# An antibody against a lysine and its neighbors on dUTP diphosphatase

A loop lysine is the landmark of this site on dUTP diphosphatase from *Stecheria intestinalis*, and both chains of our antibody Fv reach it.

The target: MDGPERFRSHSRRTTRRSLMTKQKGMVNIMKKQNKPACIFKKANRGAKVYLPRRATPESAGYDFFLSRNLTIKAGETATLSTGIIADLAPGYVLMLFPRSSLGIKGLEITNTVGIIDADFKLPIAAFLRNNGNNDIVLKHNDRFMQGIIVPYGIAGNDKPISEKRTGGIGSTGR

The starting antibody: VH: EVKLEESGGGLVQPGGSMKLSCAASGFTFSDYLMDWVRQSPEKGLEWVAEILSKSRRYAIHYAESVKGRFTVSRDDSKSSVYLQMNSLRAEDTGIYYCSGMYLSYWGQGTLVTVSA VL: QVVLTQSPGIMSASPGEKVTITCSASSSVLEVYWFQQKPGTSPKLWIYSTSELASGVPARFRGSGSGTSYSLTISRMEAEDAATYYCQQRSNNSVTFGGGTKLEIK

Predicted structure:
């Protein structure tokens, strides 16, 4: 195990200054390029919905709020527009999950984890299923889903099938 | 109060050019994509183009019927969106609207007539 | 692209009558928006996300549907409801509108 303190040798002082200048330049580049990873917006100004927000400064998840009252009977599904647009920066994905408190009651997102791509500009839809034994009653403005904004990698031999998203949900070519 | 006001329409010969402008106020213009939509008796409402917000790097998409002939642009400092129309055809005749916030707000429209 | 077909193209209704306007999509869409347009004016957003009334829209209006089949319903026609109604869907690269339904008061 390396020791607790890391002094660079004296023979590398010019290198240390060059590295510090490089790091400063990288910080400046990152500040110029460090626009928000995501901006949440309402799809329509009159929509009765809160913007997604984190419960605490250390939360990873952004809570999504129901846009209307919703009852999902045991064994049934529902589709809900969230009324929310996610403007993602290139290189970021929004991943959508059910909240654990509702997951315990059997509420699921039918596509397991929602994937919102950076070029997806439509209002986010939730596809919900009640796999529990009791009806699930949700009220307008209840938190029902959470999203995590994540940087992602591209494969080195990447060949996208299409240059543009050409349609609605699931329209990227399959 | 949201206001969108188109200008620049008029009579133009086939093959001609025209530039439409739209001035916006009452919302945070730079946060939202802007659309151009046209209306004619023959085709009804027809989407023409979109230009996305600054956070989406001002990406642009066109209806197939106008690709290569029309150019959309925006100037966030003036809260304005523009439509440069070239190589105009009779079928481009119609009322041109600008619209914001995913078609929530529409201007009054400006008439473009393409006639020999 | 998705083609939206509205029916009927034109209709009349008496005050108090139930009105239903349909919008059929050539392929499945997530949601449909509805716009109201009166002569000499621009379209106004009327119903968003299939079923949500825009601000100021009377409660007698209702939107419903899923997949390829959507409708706008007025539970009791009023004279002020006379207008042309358009359905609309938005894909990531394009927007399409229905052909419109002109609703007249008898």
């Amino acid at each position: 195990m390396d020791g607790p303190e890391r002094f660079r040798s004296h023979s590398r002082r010019t290198t240390r200054r060059s590295l510090m200048t490089k790091q400063k330049g990288m910080v400046n580049i990152m500040k110029k390029q460090n626009k928000p990873a995501c901006i949440f917006k309402k799809a329509n100004r009159g929509a009765k919905v809160y913007l997604p927000r984190r419960a605490t400064p250390e939360s990873a998840g952004y809570d999504f709020f129901l846009s209307r009252n919703l009852t999902i009977k045991a064994g049934e599904t529902a589709t809900l527009s969230t009324g929310i647009i996610a403007d993602l920066a290139p290189g970021y994905v929004l991943m959508l999950f059910p909240r654990s408190s509702l997951g315990i009651k059997g509420l699921e997102i039918t596509n397991t984890v929602g994937i919102i791509d950076a070029d997806f500009k439509l209002p986010i839809a939730a596809f919900l299923r009640n796999n529990g034994n009791n009806d699930i009653v949700l009220k307008h403005n209840d938190r029902f889903m959470q999203g995590i904004i994540v940087p992602y990698g591209i494969a080195g031999n990447d060949k996208p099938i299409s240059e543009k998203r050409t349609g609605g949900i699931g329209s990227t070519g399959r | 109060e949201v206001k969108l006001e188109e200008s620049g329409g008029g009579l133009v010969q086939p093959g001609g050019s025209m530039k439409l402008s739209c001035a916006a106020s009452g919302f945070t213009f730079s946060d939202y994509l802007m659309d151009w939509v046209r209306q004619s008796p023959e085709k009804g409402l027809e989407w023409v183009a979109e230009i996305l917000s600054k956070s989406r790097r001002y990406a642009i998409h066109y209806a197939e019927s106008v690709k290569g002939r029309f150019t959309v642009s925006r100037d966030d400092s003036k809260s304005s969106v523009y439509l440069q129309m070239n190589s105009l055809r009779a079928e481009d005749t119609g009322i041109y609207y600008c619209s914001g916030m995913y078609l929530s707000y529409w201007g009054q429209g400006t008439l473009v007539t393409v006639s020999a | 692209q998705v083609v939206l077909t509205q029916s009927p193209g034109i209709m009349s209704a008496s005050p108090g009558e139930k009105v239903t306007i349909t919008c059929s999509a050539s392929s499945s869409v997530l949601e449909v928006y509805w716009f109201q347009q009166k002569p000499g004016t621009s379209p106004k957003l009327w119903i968003y996300s299939t079923s949500e009334l825009a601000s100021g829209v009377p409660a007698r209006f209702r939107g419903s549907g899923s997949g390829t089949s959507y409708s706008l319903t007025i539970s009791r026609m009023e004279a002020e409801d006379a207008a042309t109604y358009y359905c609309q869907q938005r894909s990531n690269n394009s927007v399409t509108f229905g052909g419109g339904t002109k609703l007249e008061i008898k």

That lysine is K121, which forms a salt bridge with H:E50. H: and L: mark the antibody's heavy and light chains, target residues have no prefix, and numbering is sequential along each chain. All structures and effects on binding here are a model's predictions, not measurements. Each trial modifies the best design so far, the baseline.

## The strands at K41 and D87

Trial 1 combines H:D31S and H:S53Y. In CDR-H1, the aspartate packs against K41 and hydrogen-bonds to it through its backbone; in CDR-H2, the serine only grazes K41 and D87. The calculation strongly favors the pair, which becomes the baseline. H:S31 keeps the backbone bond, while H:Y53 hydrogen-bonds to both target residues and rests against D87. Tyrosine's reach plausibly bridges a gap that serine cannot.

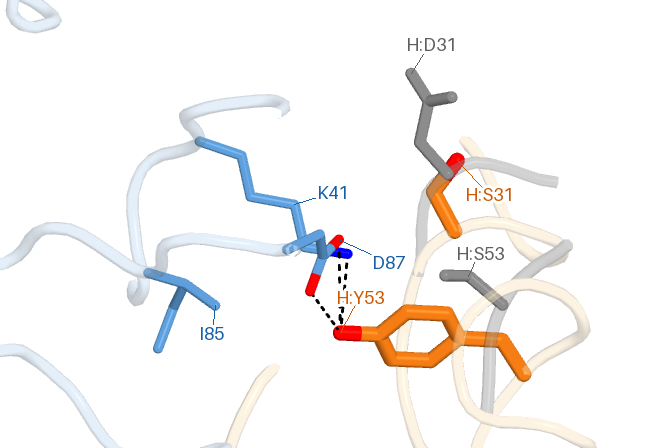
H:S53Y and H:D31S near K41, I85 and D87, with old side chains gray, new ones orange and target residues blue. Here and below, any dashes link polar atoms that lie close in one sampled model; the text goes by what most predictions agree on, which may be fewer bonds.

## The light chain around K121

Trial 2 makes L:L30I and L:N92Q. The CDR-L1 leucine touches A125 and I169; the CDR-L3 asparagine lies against R165 and G167, its backbone bonded to K121. These substitutions are predicted to be helpful, and we keep both. L:I30 adds T79 and F127 to its contacts, and L:Q92 reaches the D119 backbone and packs on K121. Better nonpolar fit, a longer amide, or both may be responsible.

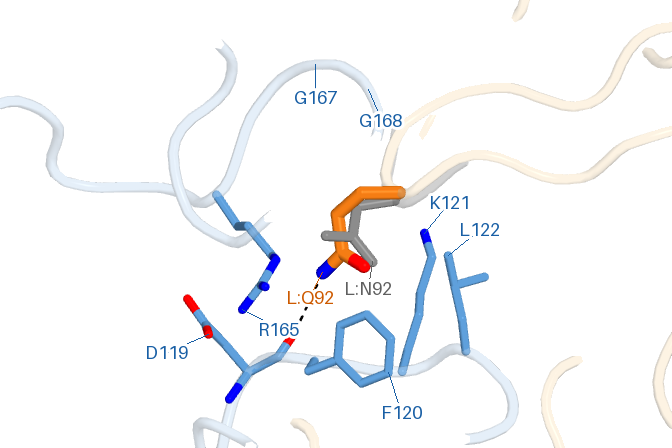
L:N92Q beside D119, K121 and R165.

## The N44 loop and CDR-H3

In trial 3, H:S104I replaces a serine hydrogen-bonded to N44, and L:E52D shortens a glutamate that skims S67 and R68. The calculation disfavors this. Isoleucine still contacts N44 but cannot replace the hydroxyl's bond, a likely cost; the aspartate remains peripheral.

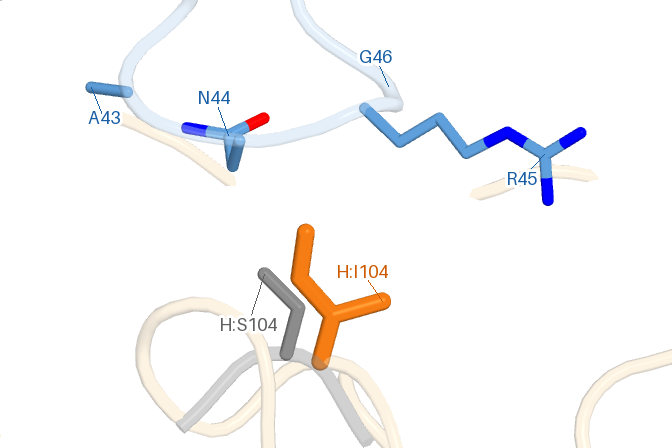
H:S104I beside N44 and R45.

Trial 4 pairs H:M101G, removing a side chain that leans on R45, with L:Y48M, at a framework position touching N44 and A47. The result is favored and becomes our baseline. L:M48 keeps both contacts, the backbones of H:G101 and H:Y102 now bond to N44, and H:Y105 trades packing on R45 for a hydrogen bond. Reduced bulk may let the loops settle together.

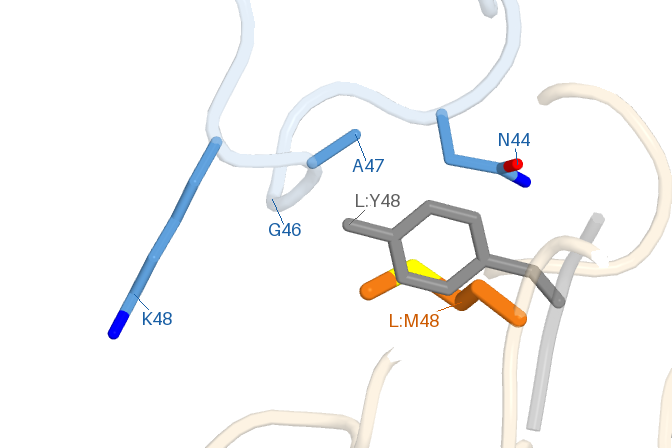
L:Y48M beside N44 and A47.

Trial 5 tests H:G101T and H:Y102A. Both old residues bond to N44 through their backbones, and the tyrosine also covers A43 and I85 and bonds to the K121 backbone. The prediction is that this is harmful. Neither replacement makes much contact, suggesting that the ring, the glycine's freedom, or both are missed.

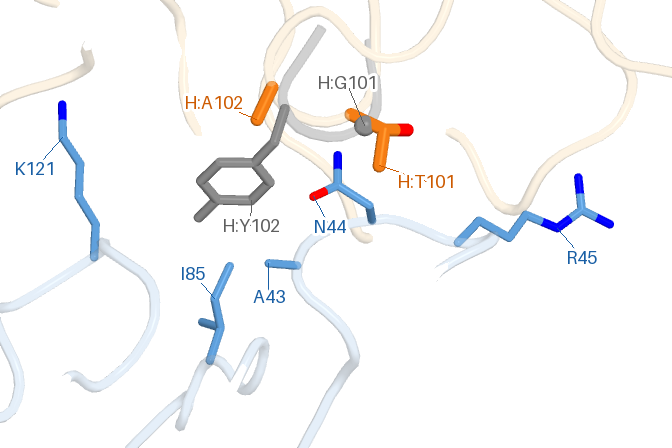
H:Y102A and H:G101T near A43, N44 and I85.

Trial 6 takes the hydroxyl off that same tyrosine with H:Y102F, while H:Y105R replaces the hydrogen-bond partner of R45. This pair is disfavored. H:F102 packs on I85, L122 and P123 but loses the bonds to N44 and K121. H:R105 finds no stable partner, perhaps because R45 repels it.

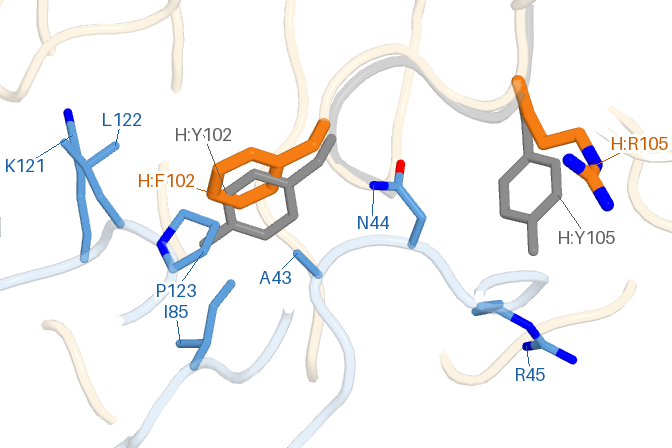
H:Y102F and H:Y105R near R45, I85, L122 and P123.

## Both chains across the N44 and K121 loops

For trial 7, H:Y105L again replaces the partner of R45, and L:Q92G removes the glutamine touching D119, K121 and R165. The calculation disfavors them heavily. Leucine only packs against R45, and L:G92 hardly meets the target, losing even its backbone bond to K121. Glycine may leave CDR-L3 too loose, though either substitution could contribute.

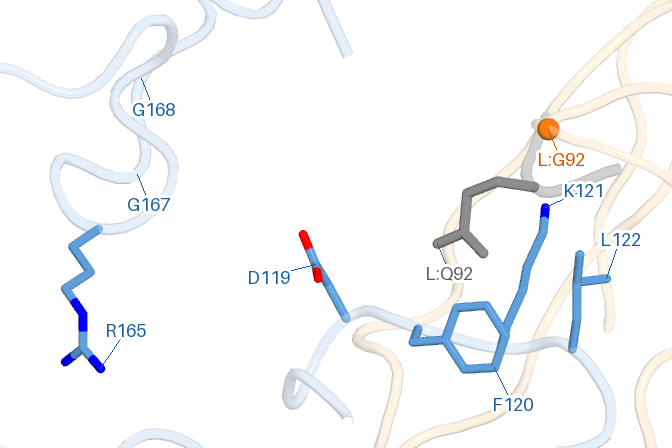
L:Q92G near D119, K121 and R165.

Trial 8 brings H:L52P, at a leucine packed against K121, and L:Y33E, at a tyrosine that packs on and hydrogen-bonds to N44. Together they are predicted to be very harmful. Neither new residue holds a contact, and H:Y53 loses its hydrogen bonds. Proline may distort CDR-H2, while glutamate lacks the ring that covers N44.

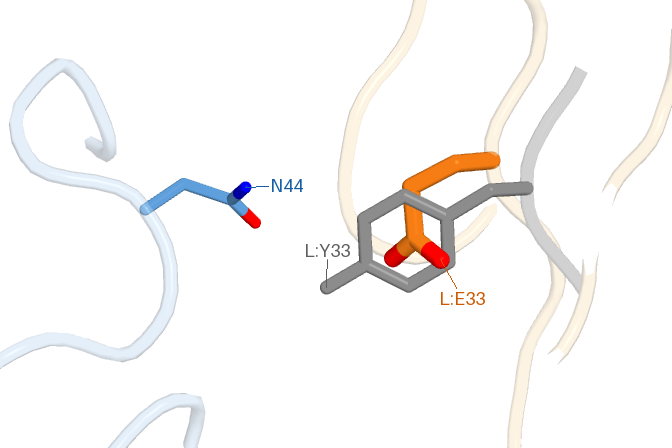
L:Y33E near N44.

In trial 9, H:Y53M replaces the bridge between K41 and D87, and L:Q92N shortens the glutamine that reaches D119. The design is strongly disfavored. Methionine merely brushes K41; asparagine keeps the backbone bond to K121 and finds the T166 backbone instead of D119. Since trial 1 fared well with that asparagine, the missing tyrosine is the likelier cause.

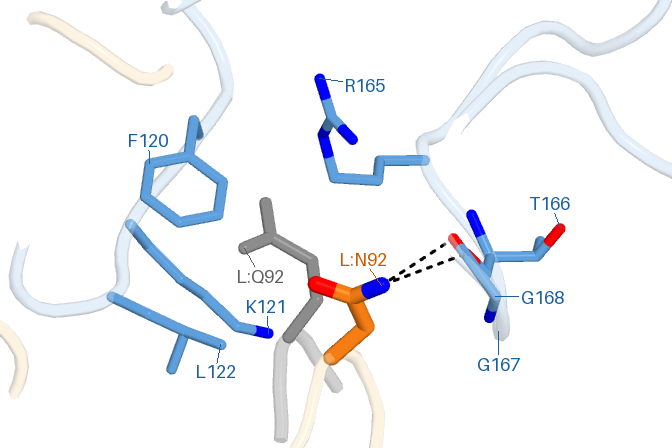
L:Q92N near K121, R165 and T166.

Trial 10 makes H:S104T, at the serine bonded to N44, and L:Q92A, again removing the amide beside D119. The pair is predicted to be harmless but no real gain, so the baseline stands. Threonine preserves the N44 bond, and alanine keeps the backbone bond to K121 while touching G167. That backbone bond may matter more than glutamine's side chain.

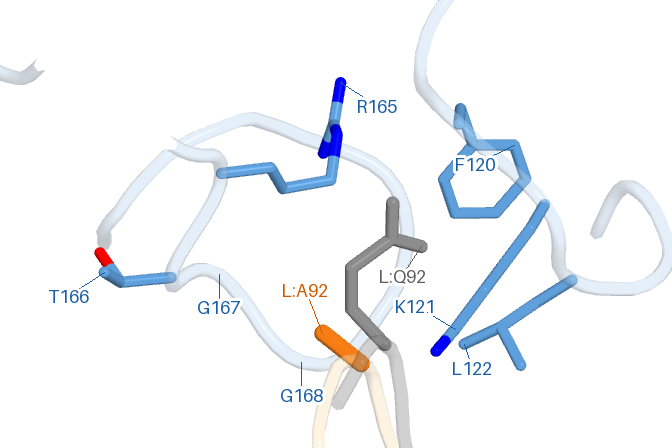
L:Q92A near K121 and G167.

## The surface around I85 and K41

Trial 11 combines H:Y32D, at a tyrosine resting on K41, with H:Y102W, at the ring covering A43 and I85. The calculation favors it, and both substitutions carry forward. H:D32 has no lasting contact. H:W102 gives up the bond to K121 but keeps its backbone bond to N44 and spreads over A43, N44, I85, L122 and P123. The broader ring is the probable benefit.

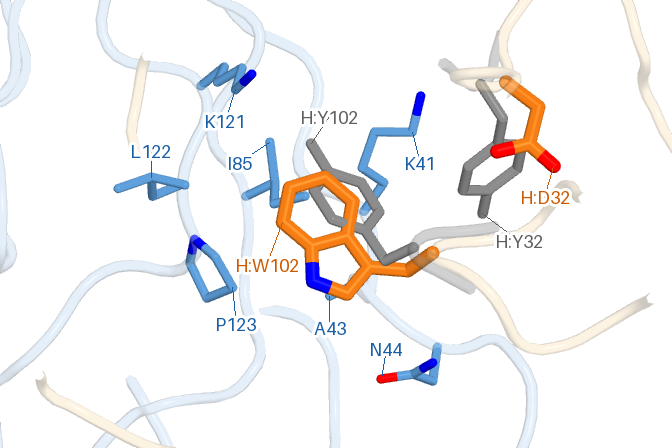
H:Y102W and H:Y32D near K41, A43, I85, L122 and P123.

Trial 12 introduces H:S31V, where the backbone bonds to K41, and L:Y33V, at the tyrosine against N44. The predicted harm is large. H:V31 retains its bond, but L:V33 loses the target, and H:W102 slips from A43, L122 and its N44 bond. As in trial 8, the light-chain tyrosine looks like an important support.

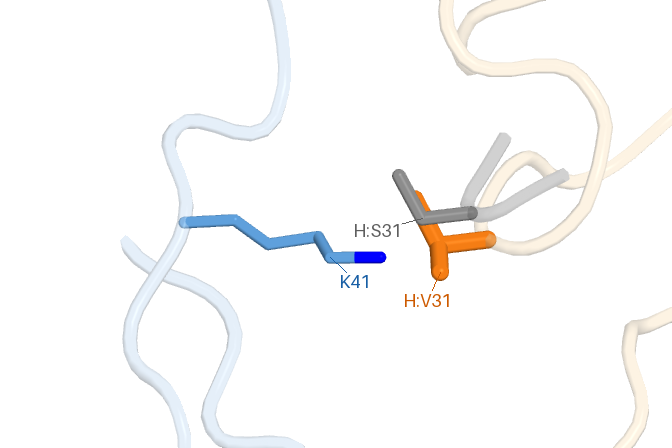
H:S31V beside K41.

## The polar edges

Trial 13 joins H:S55N, at a serine barely reaching D87, with H:S104V, at the hydroxyl bonded to N44. These are disfavored by the calculation. Asparagine gains packing on D87, but valine loses the N44 bond and H:W102 again sheds contacts. Threonine has a similar shape and is tolerated, which points to the missing hydroxyl.

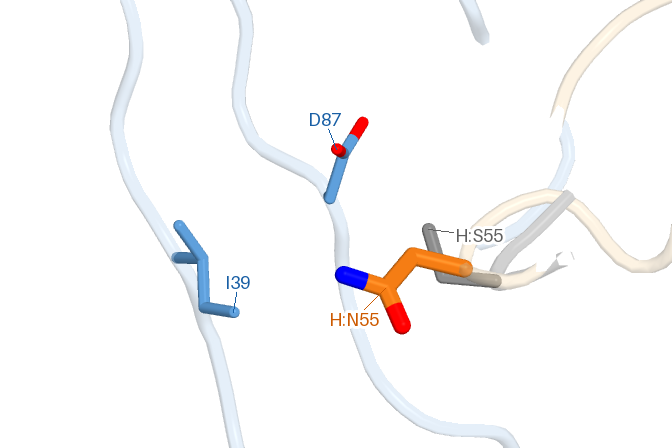
H:S55N near I39 and D87.

Trial 14 applies H:Y105E and L:E31H, whose old residues hydrogen-bond to R45 and S81, respectively. The combination is predicted to be harmful. Glutamate forms a salt bridge with R45, and histidine packs on L80 and S81 and bonds to the S81 backbone. These gains do not explain the result; H:W102 leaving L122 and P123 might.

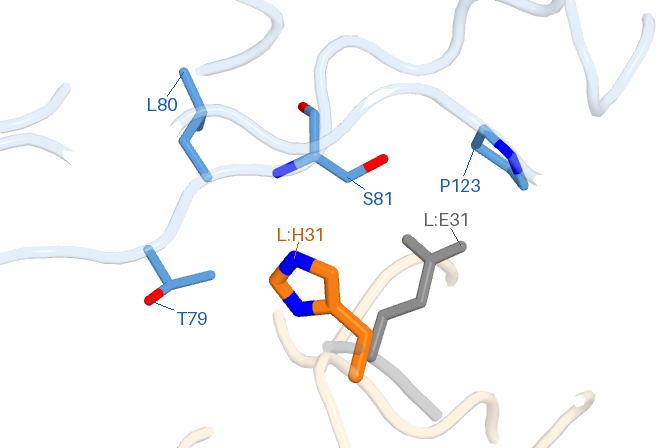
L:E31H beside L80 and S81.

## The whole interface

The best design overall comes from trial 11, and the calculation favors it greatly over the start, with a confidently modelled interface. It carries H:D31S, H:Y32D, H:S53Y, H:M101G, H:Y102W, L:L30I, L:Y48M and L:N92Q.

Its sequence: VH: EVKLEESGGGLVQPGGSMKLSCAASGFTFSSDLMDWVRQSPEKGLEWVAEILYKSRRYAIHYAESVKGRFTVSRDDSKSSVYLQMNSLRAEDTGIYYCSGGWLSYWGQGTLVTVSA VL: QVVLTQSPGIMSASPGEKVTITCSASSSVIEVYWFQQKPGTSPKLWIMSTSELASGVPARFRGSGSGTSYSLTISRMEAEDAATYYCQQRSQNSVTFGGGTKLEIK

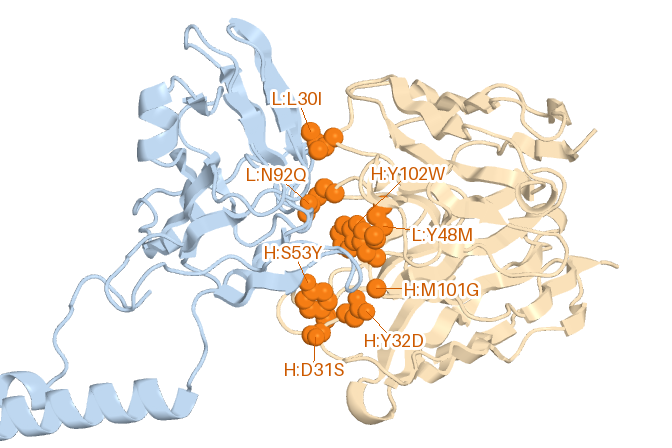
The final complex, with the target pale blue, the antibody pale orange and side chains that differ from the start as orange spheres.

So what does this target want? Because substitutions come in pairs, individual credit is inferred. The predictions favor a tyrosine at H:53 bridging K41 and D87, a tryptophan at H:102 over I85, L122 and P123, and an isoleucine at L:30 against A125, F127 and I169. Around N44, they favor glycine at H:101, a small hydroxyl side chain at H:104 and tyrosine at L:33, with another tyrosine at H:105 for R45.

K121 stays surrounded by the charge of H:E50, the packing of H:L52 and the backbone of L:92, where glutamine or alanine serves. H:R56, never varied, pairs with D87.

The predictions argue against designs with proline at H:52, glycine at L:92, nonpolar residues at H:104, or replacements for those tyrosines. Even a new salt bridge need not be favored when packing elsewhere is lost.